User: A loop tryptophan marks this site on the 2Fe-2S ferredoxin of Azovibrio restrictus. The target sequence is: MFFFRKAPAHTVTVLPNPEVCPAGEVVPAMSGKSVVEILLDGDVEISHSCQMQCACTTCHIYVMEGEQFMTPMGAEEDRMLDQIQDRRRWSRLACQTVFEGGGDVVVEIRN

The starting 81-residue minibinder is: PSVEDFLAFIQRVIYYIRREMERGGGEDEERLLRIIDIALEIVEAFLEFLEENKAPDDVIRRAKIMLIFLRSLRYRLRNQD

In silico complex, binder last:
Amino acid sequence: MFFFRKAPAHTVTVLPNPEVCPAGEVVPAMSGKSVVEILLDGDVEISHSCQMQCACTTCHIYVMEGEQFMTPMGAEEDRMLDQIQDRRRWSRLACQTVFEGGGDVVVEIRN
Amino acid sequence: PSVEDFLAFIQRVIYYIRREMERGGGEDEERLLRIIDIALEIVEAFLEFLEENKAPDDVIRRAKIMLIFLRSLRYRLRNQD
């Protein structure tokens, strides 16, 4: 609430997820933060047991808009994503995806 | 019909679309795209109505999220694999 008294420069829209955010959510995006950090700062409870180590796939998301405003996928992230049955070309690990600014982002939490 | 009734209806449509997409099958793709396109027209008109009538920001935000979600589902259905 307090964070929206002034409009943020950019936002992350979280699409509805029945377990985490049933109606979806809009949270402020801060450059230099991972998607895990952005969502947690906005009180969206994404799984984050491996948020900085790329050791699991619990933070799997789809990036539906704004991929160009995120850091590119690294080889280790790519390898981890290969273990996921519902991997798509828009799949990322939220702990490895850092917002660099420049525009709005839309994500869906898969786990 | 109330605003909340309308939001509930669109949520049921979105749930139906998601469930049908998870079942798969190319035969359903054209039908689902038509359903999505109709839902998009309805939500777009609803959002315009809400904005013209200065509806509460929370209501407008929820409608915008539904619009974005429908567009995302249409994109995914067209670009599977």

How do they meet?

Expert: The binder's third helix lies across the target's Pro16, Met64 and Trp90, while its first helix approaches the target's Glu108 and Arg110. All structures and outcomes here are computed predictions, unverified by measurement. Each mutant is compared with the baseline, the best design so far.

User: True or false: F49M weakens binding.

Expert: False, predicted binding strengthens. Neither residue at this second-helix position steadily touches the target, so contacts don't explain the gain. F49M joins the baseline.

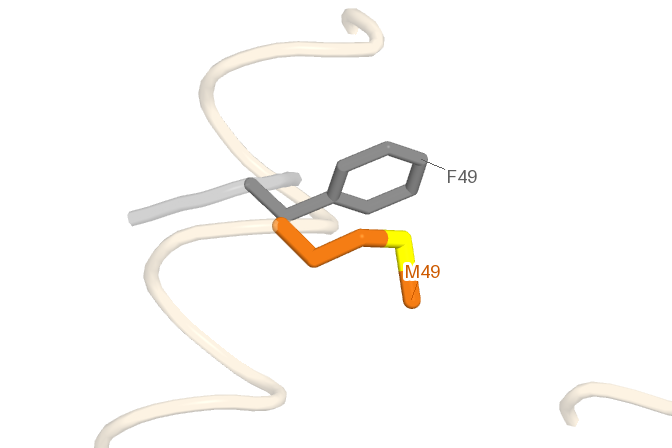
F49M, with the old side chain gray and the new orange; target residues, blue in these close-ups, are too distant to appear. Dashes in these pictures mark polar contacts in a single prediction; some don't hold up in repeat predictions, and the text doesn't count them.

User: Is E22K an upgrade?

Expert: No, a large predicted downgrade. The binder's first-helix Glu22 forms a salt bridge with the target's Arg110, despite lying near its like-charged Glu108. Lysine reverses the charge and finds no lasting contact.

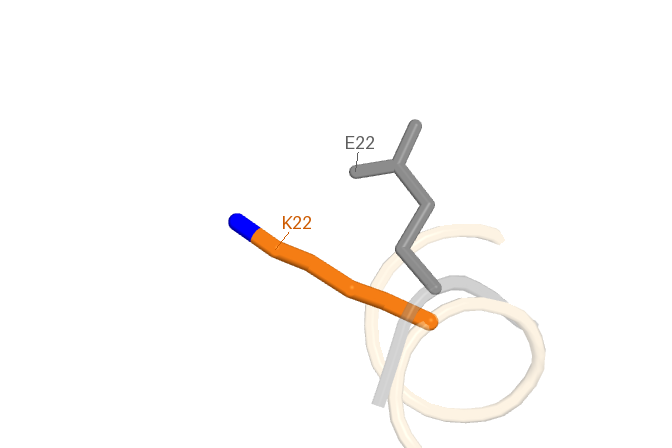
E22K, with the old binder laid onto the new pose and no target residue close enough to draw.

User: Rate R76Q as positive, negative or null for affinity.

Expert: Positive, the prediction says. The binder's third-helix Arg76 pairs with the target's Glu108 but sits near its positive Arg110. Glutamine hydrogen-bonds to Glu108 instead, stays against the target's Met64 and Trp90, and adds its Tyr62. The binder's Phe69 also gains contact with Glu108. Relieving repulsion while keeping a polar partner probably helps. R76Q is kept.

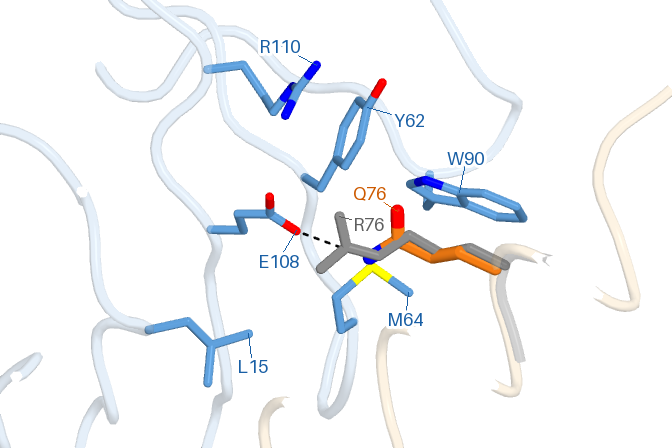
R76Q amid the target's Tyr62, Met64, Trp90, Glu108 and Arg110.

User: Would Q76W bind better or worse than the baseline?

Expert: Far worse, as modelled, with no reliable placement on the target. Tryptophan is probably too bulky to reproduce glutamine's packing and hydrogen bond.

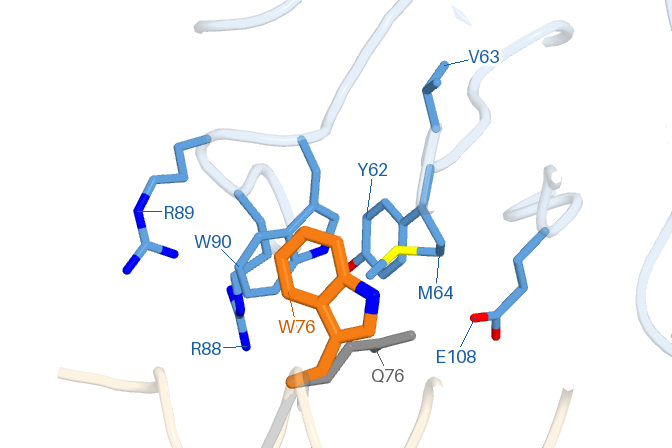
Q76W laid onto the earlier pose, near the target's Tyr62, Met64, Trp90 and Glu108.

User: Does Q11T bind more tightly or more loosely?

Expert: Neither; predicted binding is about the same. The binder's first-helix Gln11 only grazes the target's Pro22, so the shorter threonine gives up little. Elsewhere, the binder's Tyr75 gains a hydrogen bond to the target's Arg89. The baseline keeps Gln11.

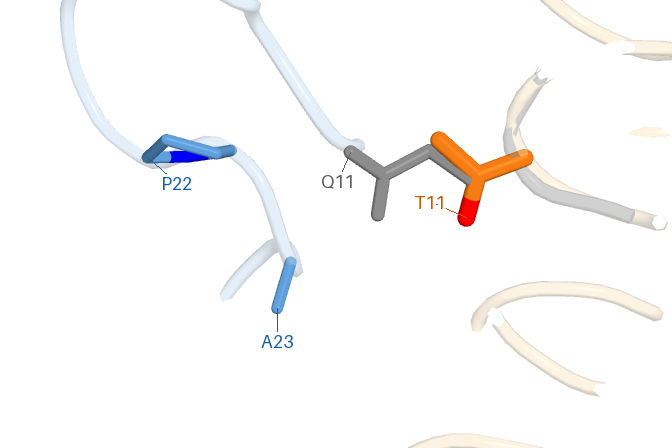
Q11T beside the target's Pro22 and Ala23.

User: True or false: E22A makes a weaker binder.

Expert: True, much weaker in the prediction. Alanine cannot pair with the target's Arg110, and the binding pose becomes uncertain. Simply removing the charge appears costly, even without reversing it.

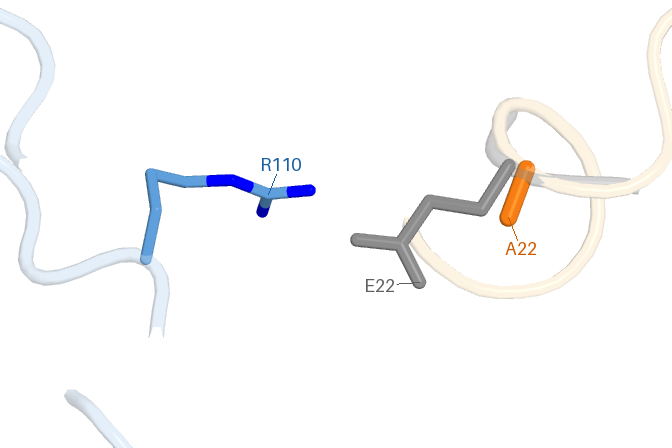
E22A laid onto the earlier pose, near the target's Arg110.

User: Is E22Q an upgrade?

Expert: No, a steep computed downgrade. Glutamine has glutamate's shape without its charge, and it fails to hold the target's Arg110. The binder's Tyr15 and Phe69 also lose touch with the target's Pro18 and Glu108, respectively, suggesting that the salt bridge steadies the wider interface.

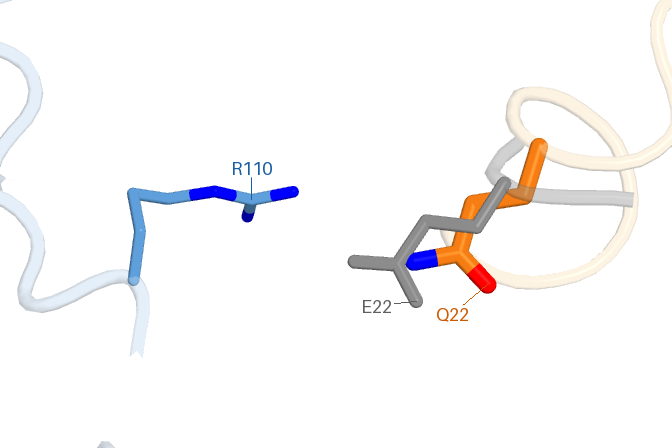
E22Q near the target's Arg110.

User: How does Y75F rate for affinity?

Expert: Negative, by prediction. Both rings rest on the target's Met64 and Trp90 from the third helix, so packing doesn't explain it. The lost hydroxyl may matter: the binder's Tyr75 hydrogen-bonds to the target's Arg89 in some models, though not the baseline's.

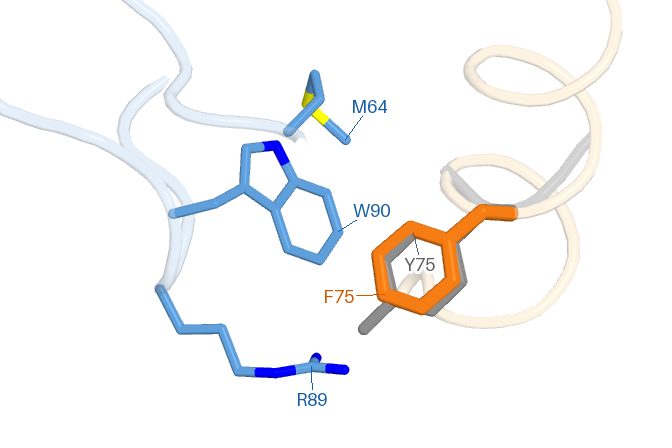
Y75F beside the target's Met64, Arg89 and Trp90.

User: Would F69Y bind better or worse?

Expert: Neither; it is expected to bind about as well. Like the binder's third-helix Phe69, tyrosine lies against the target's Leu15, Pro16 and Glu108. It adds a hydrogen bond to Glu108, which may only repay the cost of shedding water. Phe69 stays.

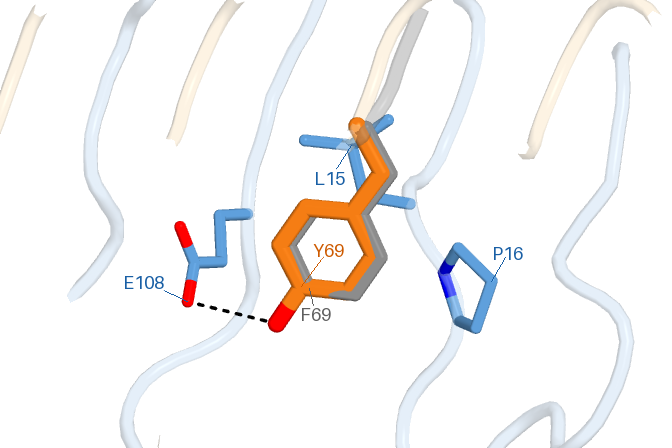
F69Y against the target's Leu15, Pro16 and Glu108.

User: Is binding tighter or looser with F69V?

Expert: Much looser, as computed, and no dependable pose emerges. Valine is hydrophobic but probably too short to cover the target's Leu15 and Pro16 as a ring does.

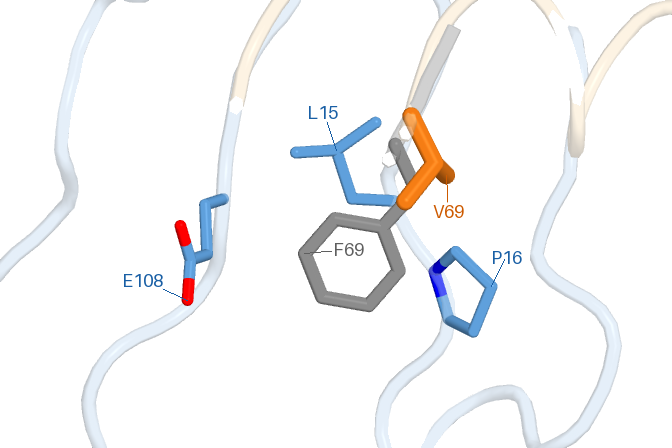
F69V with the target's Leu15, Pro16 and Glu108.

User: True or false: E22R weakens binding.

Expert: True, predicted binding falls sharply. Arginine puts a positive charge where the target's Arg110 had an acidic partner, and makes no stable contact. The binder's Tyr15 and Phe69 again lose the target's Pro18 and Glu108.

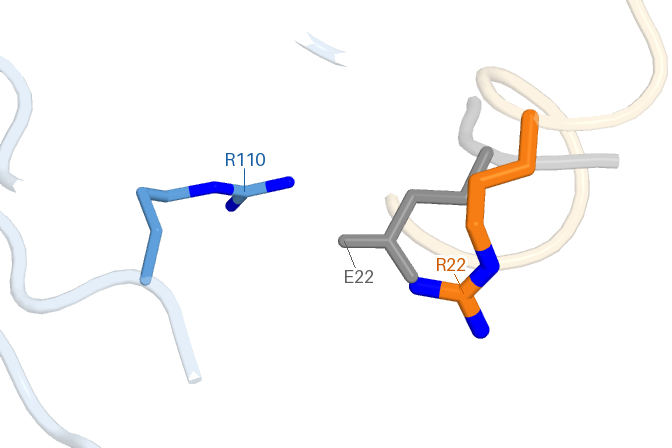
E22R near the target's Arg110.

User: Is F69E an upgrade?

Expert: No, a major predicted downgrade, leaving the pose in doubt. Glutamate removes the ring and would bring negative charge to the target's nonpolar Leu15 and Pro16, beside its acidic Glu108.

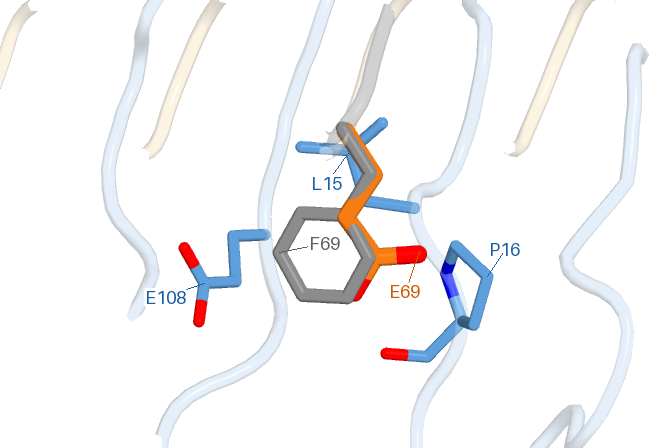
F69E laid onto the earlier pose, by the target's Leu15, Pro16 and Glu108.

User: Rate S72M for affinity.

Expert: Strongly negative in the model. The binder's third-helix Ser72 just brushes the target's Leu15 and Met64, whereas methionine presses against both. More contact need not help: the larger side chain may keep the helix from seating well.

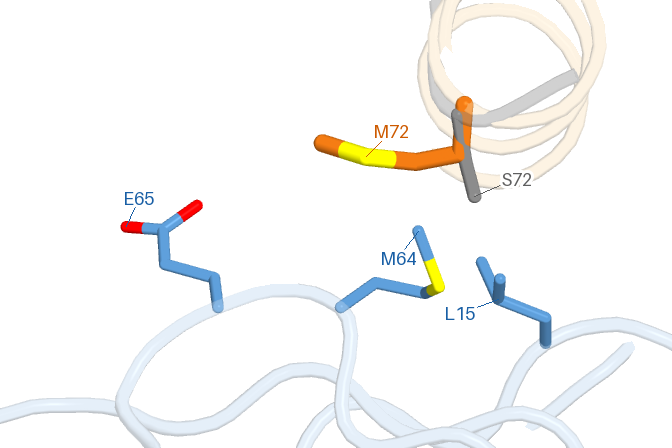
S72M near the target's Leu15, Met64 and Glu65.

User: Would Y15F bind better or worse than the baseline?

Expert: Better, according to the prediction. The binder's first-helix Tyr15 touches the target's Pro18 and hydrogen-bonds to its Pro22 backbone. Phenylalanine gives up that bond but nestles against the target's Pro16, Asn17, Pro18 and Pro22. The binder's Gln11 and Arg18 also gain packing against the target's Pro22 and Arg110, respectively. Without a hydroxyl, the ring seems to fit this proline-rich loop more closely. Y15F is carried forward.

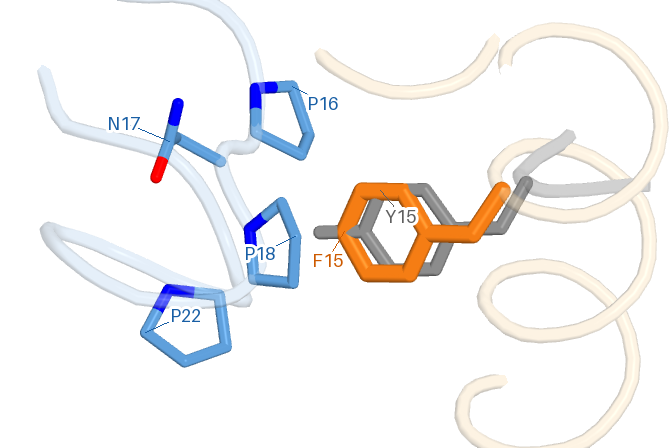
Y15F against the target's Pro16, Asn17, Pro18 and Pro22.

User: Does D57P tighten or loosen binding?

Expert: Neither; computed binding hardly moves. Neither residue steadily contacts the target, and proline is often tolerated at the start of a helix, as here in the third. The baseline keeps Asp57.

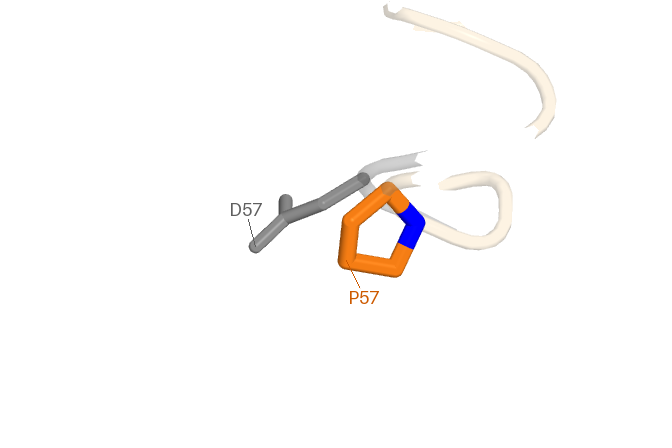
D57P, with no target residue close enough to draw.

User: True or false: E22F makes a weaker binder.

Expert: True, far weaker as predicted. Phenylalanine leans on the target's Arg88 and Arg110, and the binder's Arg62 reaches the target's Ala23. But the salt bridge disappears, along with the newly gained packing of the binder's Gln11 and Arg18. A ring seems a poor substitute for the charge.

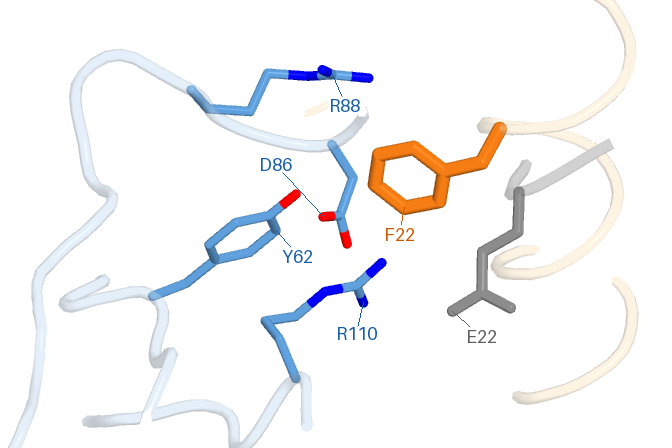
E22F near the target's Tyr62, Asp86, Arg88 and Arg110.

User: Is R18K an upgrade?

Expert: No, a predicted downgrade. Lysine keeps the first-helix salt bridge to the target's Glu108 and remains near its like-charged Arg110, but no longer packs against that arginine. The binder's Gln11, Phe15 and Phe69 also lose contacts, although its Ser72 settles against the target's Met64. Arginine's broad, flat tip probably supplies a fit that charge alone cannot.

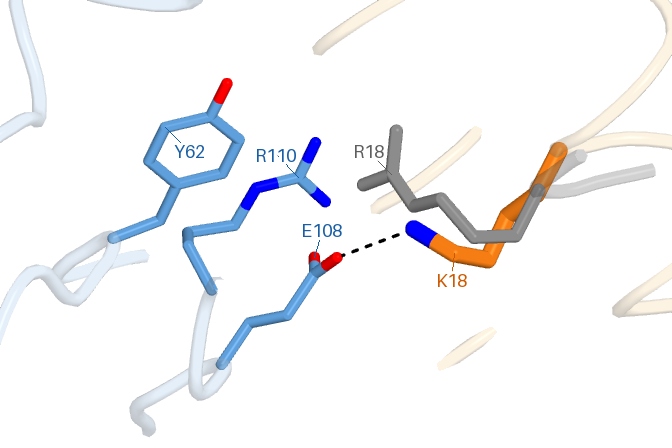
R18K near the target's Tyr62, Glu108 and Arg110.

User: Which design comes out best overall?

Expert: The one carrying F49M, R76Q and Y15F, which has a confidently modelled interface and is predicted to bind far better than the start. Its sequence is: PSVEDFLAFIQRVIFYIRREMERGGGEDEERLLRIIDIALEIVEAFLEMLEENKAPDDVIRRAKIMLIFLRSLRYQLRNQD

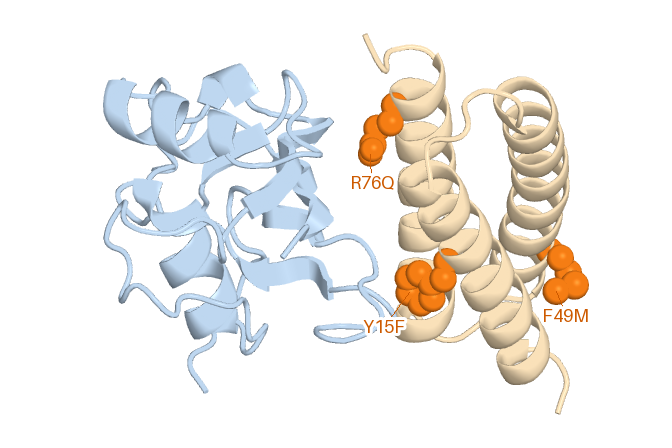
The final complex, with the target pale blue, the binder pale orange and the side chains changed from the start as orange spheres.

User: What does this target want from a binder?

Expert: The predictions favor complementary charges on the binder's first helix: Glu22 for the target's Arg110, and Arg18 for its Glu108. They also favor rings, with the binder's Phe15 on the proline-rich loop, phenylalanine or tyrosine at 69 over the target's Leu15 and Pro16, and Tyr75 on its Met64 and Trp90. Nearby, the binder does best with neutral, polar Gln76 and small Ser72.

The binder's Arg61, Ile65, Ile68 and Asn79 complete the modelled interface but are untested.

The predictions argue against neutral or positive side chains at binder position 22, small or acidic ones at 69, lysine at 18, and extra bulk at 72 or 76. Hydroxyls depend on their setting: one is favored at 75, optional at 69 and better omitted at 15.